The target is a bacterial type II toxin-antitoxin system RelE/ParE family toxin.

Target sequence: MRYDVILRAKARDEAVEAARYIAEHASLEAALRWYEGFEDTVGALSTMPARFSLARENGAVAGCELRQVIFKSHRVIFTICARQVHILHIRHVARAVLEGGDLEL

Starting nanobody, numbered sequentially along the chain: QVQLVESGGGLVQSGDSLRLSCTASGRTFSINYLGWYRQAPGKRRELVADISRVGILIYADSVKGRFTISRDNTKDTVYLQMNSLKPEDTAVYYCNAFILRTNRDYWGKGTQVTVSS

Every structure and binding effect here is computed rather than measured.

## Candidate 1: Y33P/R101Y

Q: Could Y33P/R101Y weaken the starting nanobody's interaction with the target?

A: Yes, the predicted weakening is large. Y33, in the binder's CDR1 loop, rests against the target's R12 and Y35 and hydrogen-bonds to the latter. R101, in CDR3, forms a salt bridge with the target's E29 and lies against its L32. Neither replacement keeps a stable contact, and binder D50 loses its salt bridge to target R12. Either edit could be responsible, and the starting design remains the current lead.

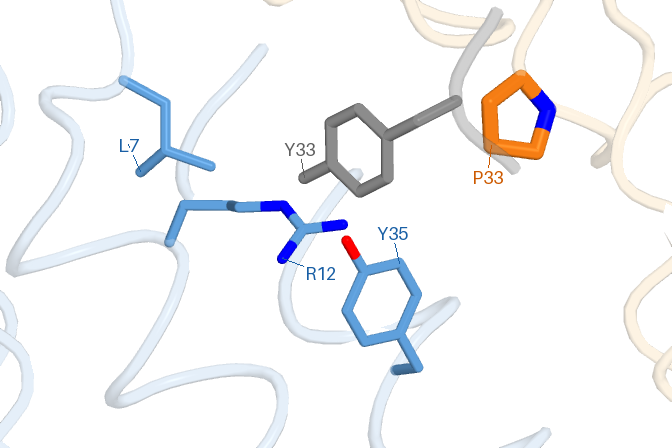
Y33P beside target L7, R12 and Y35, with the old side chain gray, the new one orange and target residues blue. Dashes in these pictures mark polar contacts in a single prediction; the description keeps to bonds found in a majority of the models.

## Candidate 2: I56R

Q: Any binding penalty from I56R?

A: Yes, a penalty is predicted. I56, in CDR2, nestles against the target's L7, E39 and V42. Arginine still reaches both hydrophobic residues and adds a salt bridge to that glutamate. However, binder R53 loses its own bridge to target E39, and binder L57 loses a backbone hydrogen bond to target V5. This largely greasy spot seems better suited to a compact hydrophobic side chain.

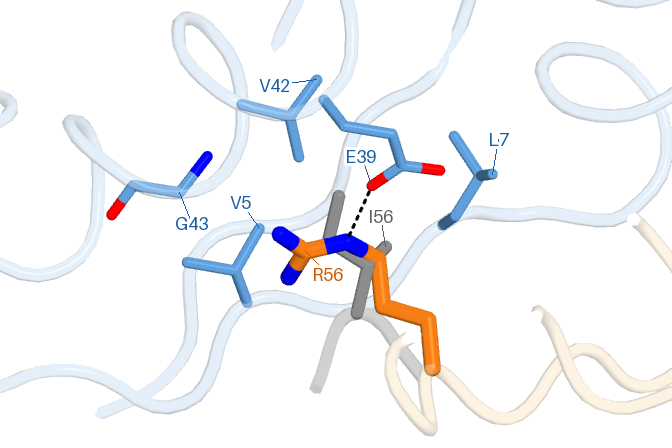
I56R beside target V5, L7, E39, V42 and G43.

## Candidate 3: V54T/N103A

Q: I need a binder at least as good as the current lead. Does V54T/N103A clear that bar?

A: No, it is predicted to fall far short. In the current lead, CDR2's V54 leans on target E39, and CDR3's N103 hydrogen-bonds to target R20. Threonine makes the first position more polar, while alanine removes the hydrogen-bonding group from the second. The variant has no reliable modelled placement, so its contacts cannot show which edit matters.

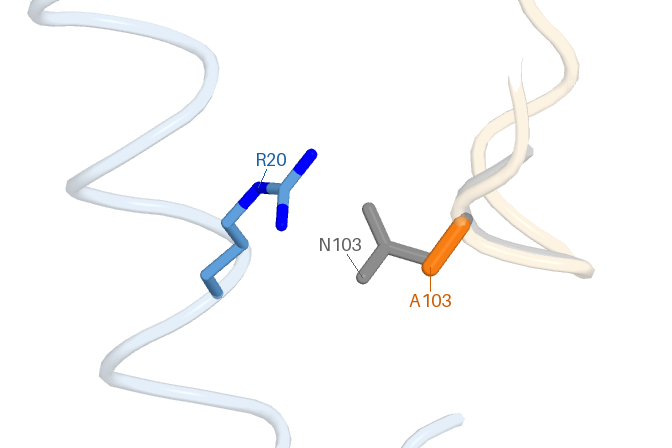
N103A beside target R20.

## Candidate 4: L57I/R101G

Q: Does L57I/R101G hold on to the target more tightly?

A: Seemingly not; its predicted grip is much looser. CDR2's L57 lies along a target strand, touching D4 and I6 and making backbone hydrogen bonds with V5 and L7. Isoleucine moves the side chain's branch closer to that backbone pairing, and glycine at 101 removes the group that bridges to target E29. No dependable binding arrangement emerges, and the two effects cannot be separated.

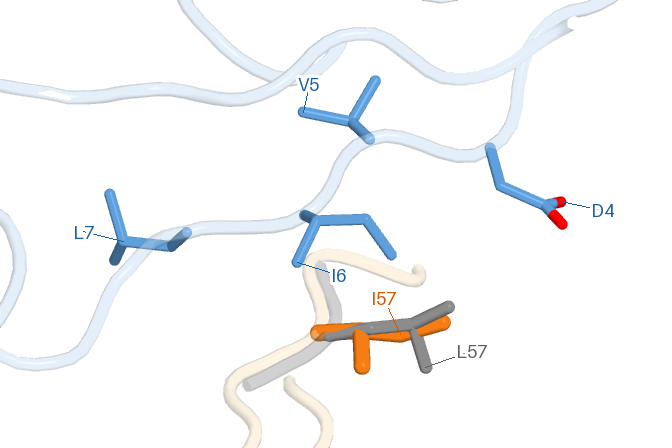
L57I beside target D4, V5, I6 and L7.

## Candidate 5: L57I/F98L

Q: Could L57I/F98L weaken the interaction?

A: Yes, it likely weakens it a great deal. I57 keeps all of leucine's contacts with the target strand, but in CDR3, L98 loses the contact F98 makes with target V16. Salt bridges from binder D50 to target R12 and from binder R53 to target E39 also disappear. Both L57I candidates fare badly, though each carries a second edit, so isoleucine cannot be singled out.

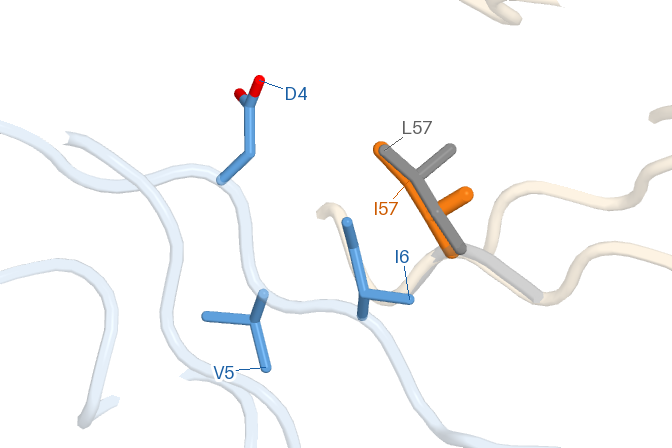
L57I beside target D4, V5 and I6.

## Candidate 6: L57K/I58L

Q: Any binding penalty from L57K/I58L?

A: None; the prediction is a bonus. K57 keeps the backbone pairing and the contact with target I6, and turns a simple touch on target D4 into a salt bridge. Lysine plausibly suits this spot because its hydrocarbon stem can cover the isoleucine while its tip meets the acid. Next door, L58 stays on target R12 but gives up target L7, and farther off, binder F98 leaves target V16. The gain belongs to the pair, which carries forward as the current lead.

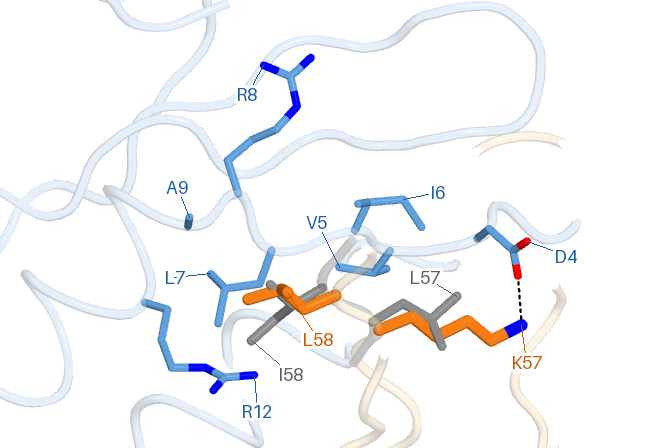
L57K/I58L beside target D4, V5, I6, L7, R8, A9 and R12.

## Candidate 7: F98S

Q: Does F98S at least match the current lead?

A: Yes, and it is predicted to surpass it. F98 no longer has a lasting target contact, and serine makes none either. Elsewhere, a few contacts drop away, including binder R53's salt bridge to target E39. Shedding an idle hydrophobic ring may help, but the contacts do not explain the gain. F98S joins the current lead.

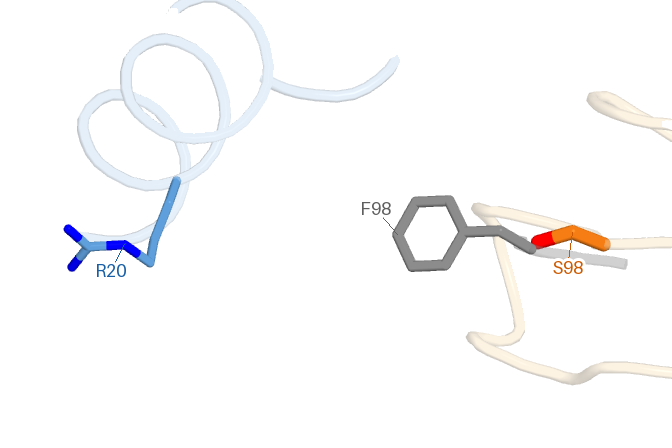
F98S with target R20.

## Candidate 8: I56Q/L58Y

Q: Does I56Q/L58Y grip the target more tightly?

A: Seemingly not; the modelled grip loosens sharply. I56 now fits among the target's V5, L7, E39, V42 and G43, while L58 rests on target R12. The edits put a polar amide into a mostly hydrophobic patch and a bulky ring beside it, and the variant cannot be placed with any certainty. This fits the preference suggested by I56R, although tyrosine may share the blame.

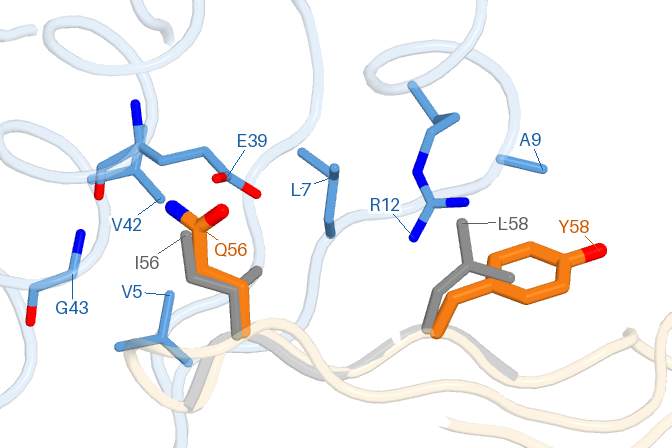
I56Q/L58Y laid onto the earlier design's pose, beside target V5, L7, A9, R12, E39, V42 and G43.

## Candidate 9: R101K

Q: Could R101K weaken the interaction?

A: Yes, it is expected to. Lysine keeps the positive charge and the contact with target L32, but loses the salt bridge to target E29. Arginine's longer reach and broad charged tip probably matter here, which would also fit the poor showing of the pairs containing R101Y and R101G.

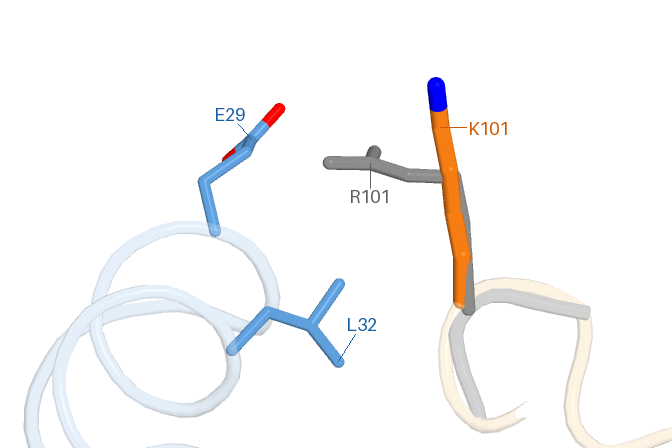
R101K beside target E29 and L32.

## Candidate 10: S52H

Q: Any binding penalty from S52H?

A: Yes, a large predicted penalty. S52, in CDR2, only grazes target E39. With histidine there, no trustworthy binding pose is found. A lightly touching residue can still have little room around it, and the ring may simply be too big.

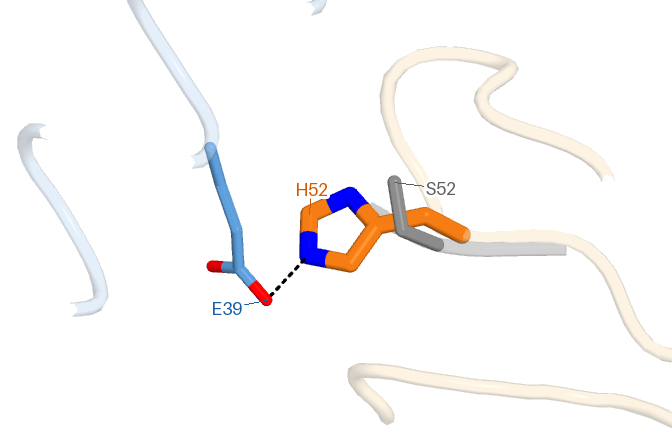
S52H beside target E39.

## Candidate 11: S52D

Q: I need to match the current lead or beat it. Does S52D clear that bar?

A: No, it falls well short in the prediction. Aspartate replaces serine's small, neutral hydroxyl with a negative charge close to the target's negative E39. Repulsion probably adds to the cost of a larger side chain.

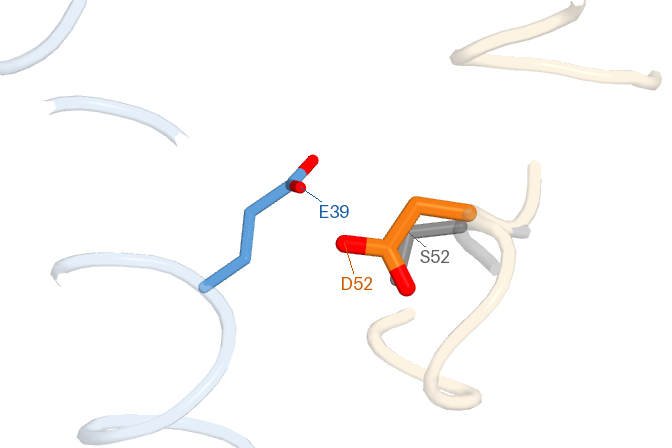
S52D beside target E39.

## Candidate 12: Y33K

Q: Does Y33K hold on to the target more tightly?

A: Seemingly yes, as modelled. In the current lead, Y33 lies against the target's R12 and Y35 and hydrogen-bonds to its Y35 and E39. Lysine gives up all of this and puts a positive charge near the positive target R12. That looks unfavorable, so the contacts leave the improvement unexplained. Y33K is carried into the current lead.

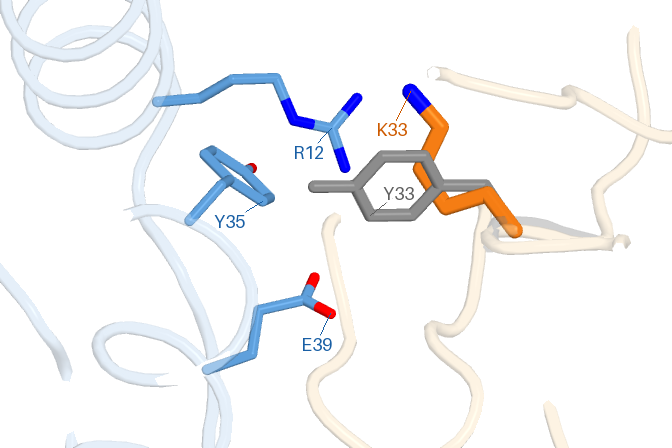
Y33K beside target R12, Y35 and E39.

## Candidate 13: S52K

Q: Could S52K weaken the interaction?

A: Yes, and the computed loss is large. Where serine just brushes target E39, lysine presses against it and forms a salt bridge. Meanwhile, binder D50 loses its bridge to target R12, and binder I56 slips off target V5. With acid, base and histidine all faring badly, size looks more important here than charge.

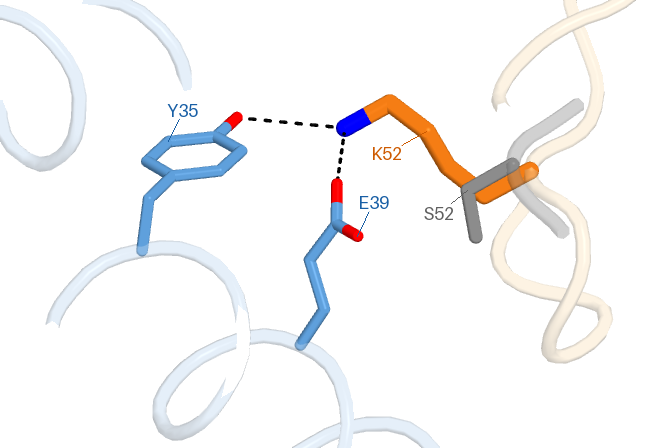
S52K beside target Y35 and E39.

## Candidate 14: Y59R

Q: Any binding penalty from Y59R?

A: Yes, the models point to one. Y59, at the end of CDR2, rests on target I6, whereas arginine only skims the target's I6 and Q84. A flat aromatic ring probably covers that hydrophobic strand residue better than a flexible, charged chain does.

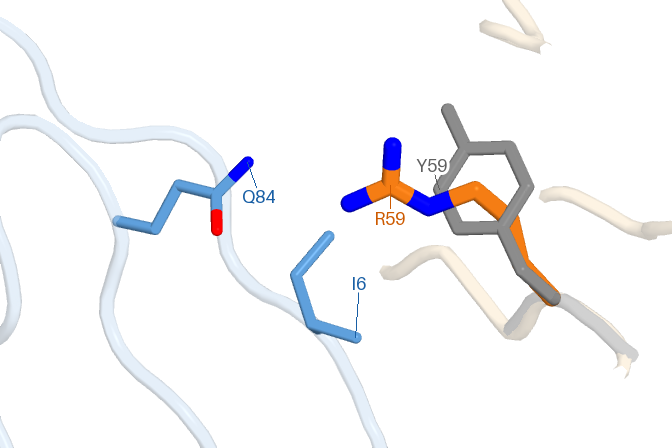
Y59R beside target I6 and Q84.

## Candidate 15: K33Q/K57R

Q: Is K33Q/K57R at least as good as the current lead?

A: No, it is predicted to fall short. Q33 removes the like-charge pairing with target R12, making only faint contact with the target's R12 and E39. R57 reproduces lysine's salt bridge to target D4, its backbone bonds and its contact with target I6. Nothing here accounts for the decline or assigns it to one edit, and both lysines stay.

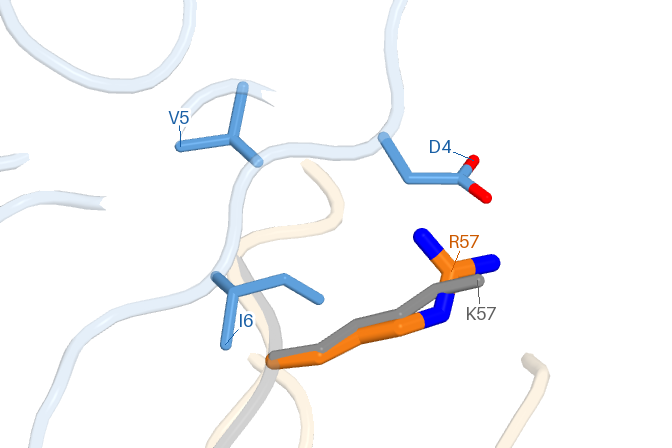
K57R beside target D4, V5 and I6.

## Candidate 16: S52Y

Q: Does S52Y tighten the hold on the target?

A: Seemingly not; the predicted hold is far weaker. The binder shifts, leaving Y52 grazing target L32 instead of target E39. Binder D50 loses its bridge to target R12, and binder Y59 comes off target I6. Every replacement tried at 52 is larger than serine, so crowding is a plausible common cause.

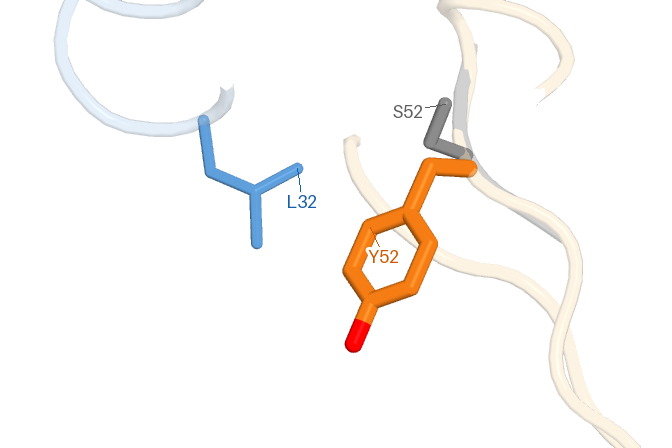
S52Y near target L32, with the old binder laid onto the new pose.

## Candidate 17: G55N

Q: Could G55N weaken the interaction?

A: Unlikely; predicted binding stays similar. CDR2's G55 has only a glancing contact with target V5, and so does asparagine. The added side chain seems to have room but little to do, and the current lead keeps its glycine.

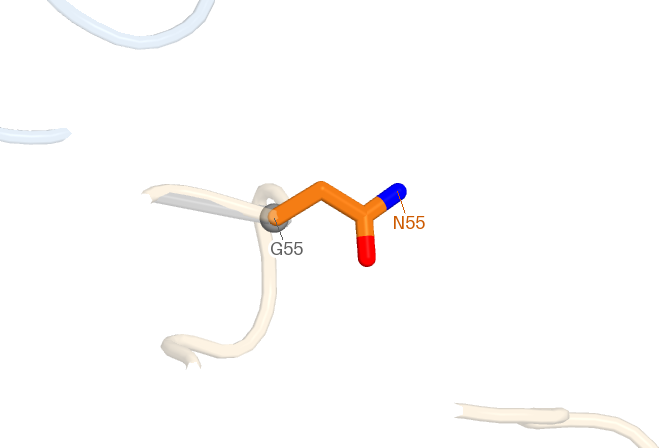
G55N, with no target residue close enough to be drawn.

## What this target wants

The best design overall carries Y33K/L57K/I58L/F98S. It is predicted to bind far better than the starting nanobody, with a confidently modelled interface.

Final sequence: QVQLVESGGGLVQSGDSLRLSCTASGRTFSINKLGWYRQAPGKRRELVADISRVGIKLYADSVKGRFTISRDNTKDTVYLQMNSLKPEDTAVYYCNASILRTNRDYWGKGTQVTVSS

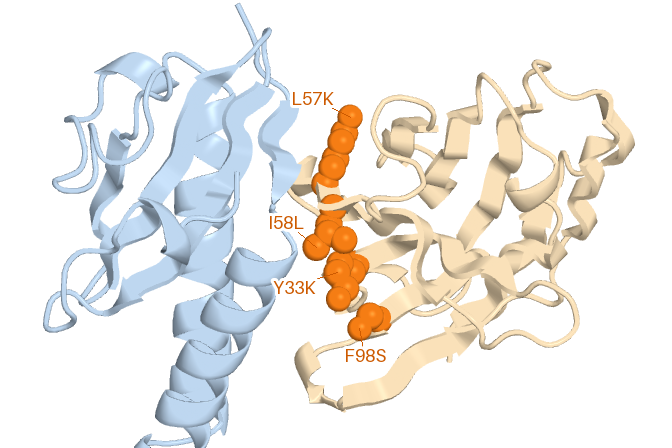
The whole final complex, with the target pale blue, the binder pale orange and side chains that differ from the start as orange spheres.

The predictions favor an interface built around CDR2. Binder position 57 pairs its backbone with the target's V5 and L7, and lysine there also reaches target D4. On either side, hydrophobic I56 fills the patch around the target's L7 and V42, L58 rests on target R12, and aromatic Y59 covers target I6. Binder D50 supplies an acid for target R12, a bridge lost in several of the poorest candidates. In CDR3, L100 meets the target's L32 and Y35, and arginine is preferred at 101 for bridging to target E29.

The models also favor lysine at binder position 33 and serine at 98, for reasons the contacts do not reveal. They argue against enlarging S52, putting charged or polar residues at 56, and trading Y59 for arginine. Above all, they disfavor adding a new salt bridge at the expense of contacts already in place.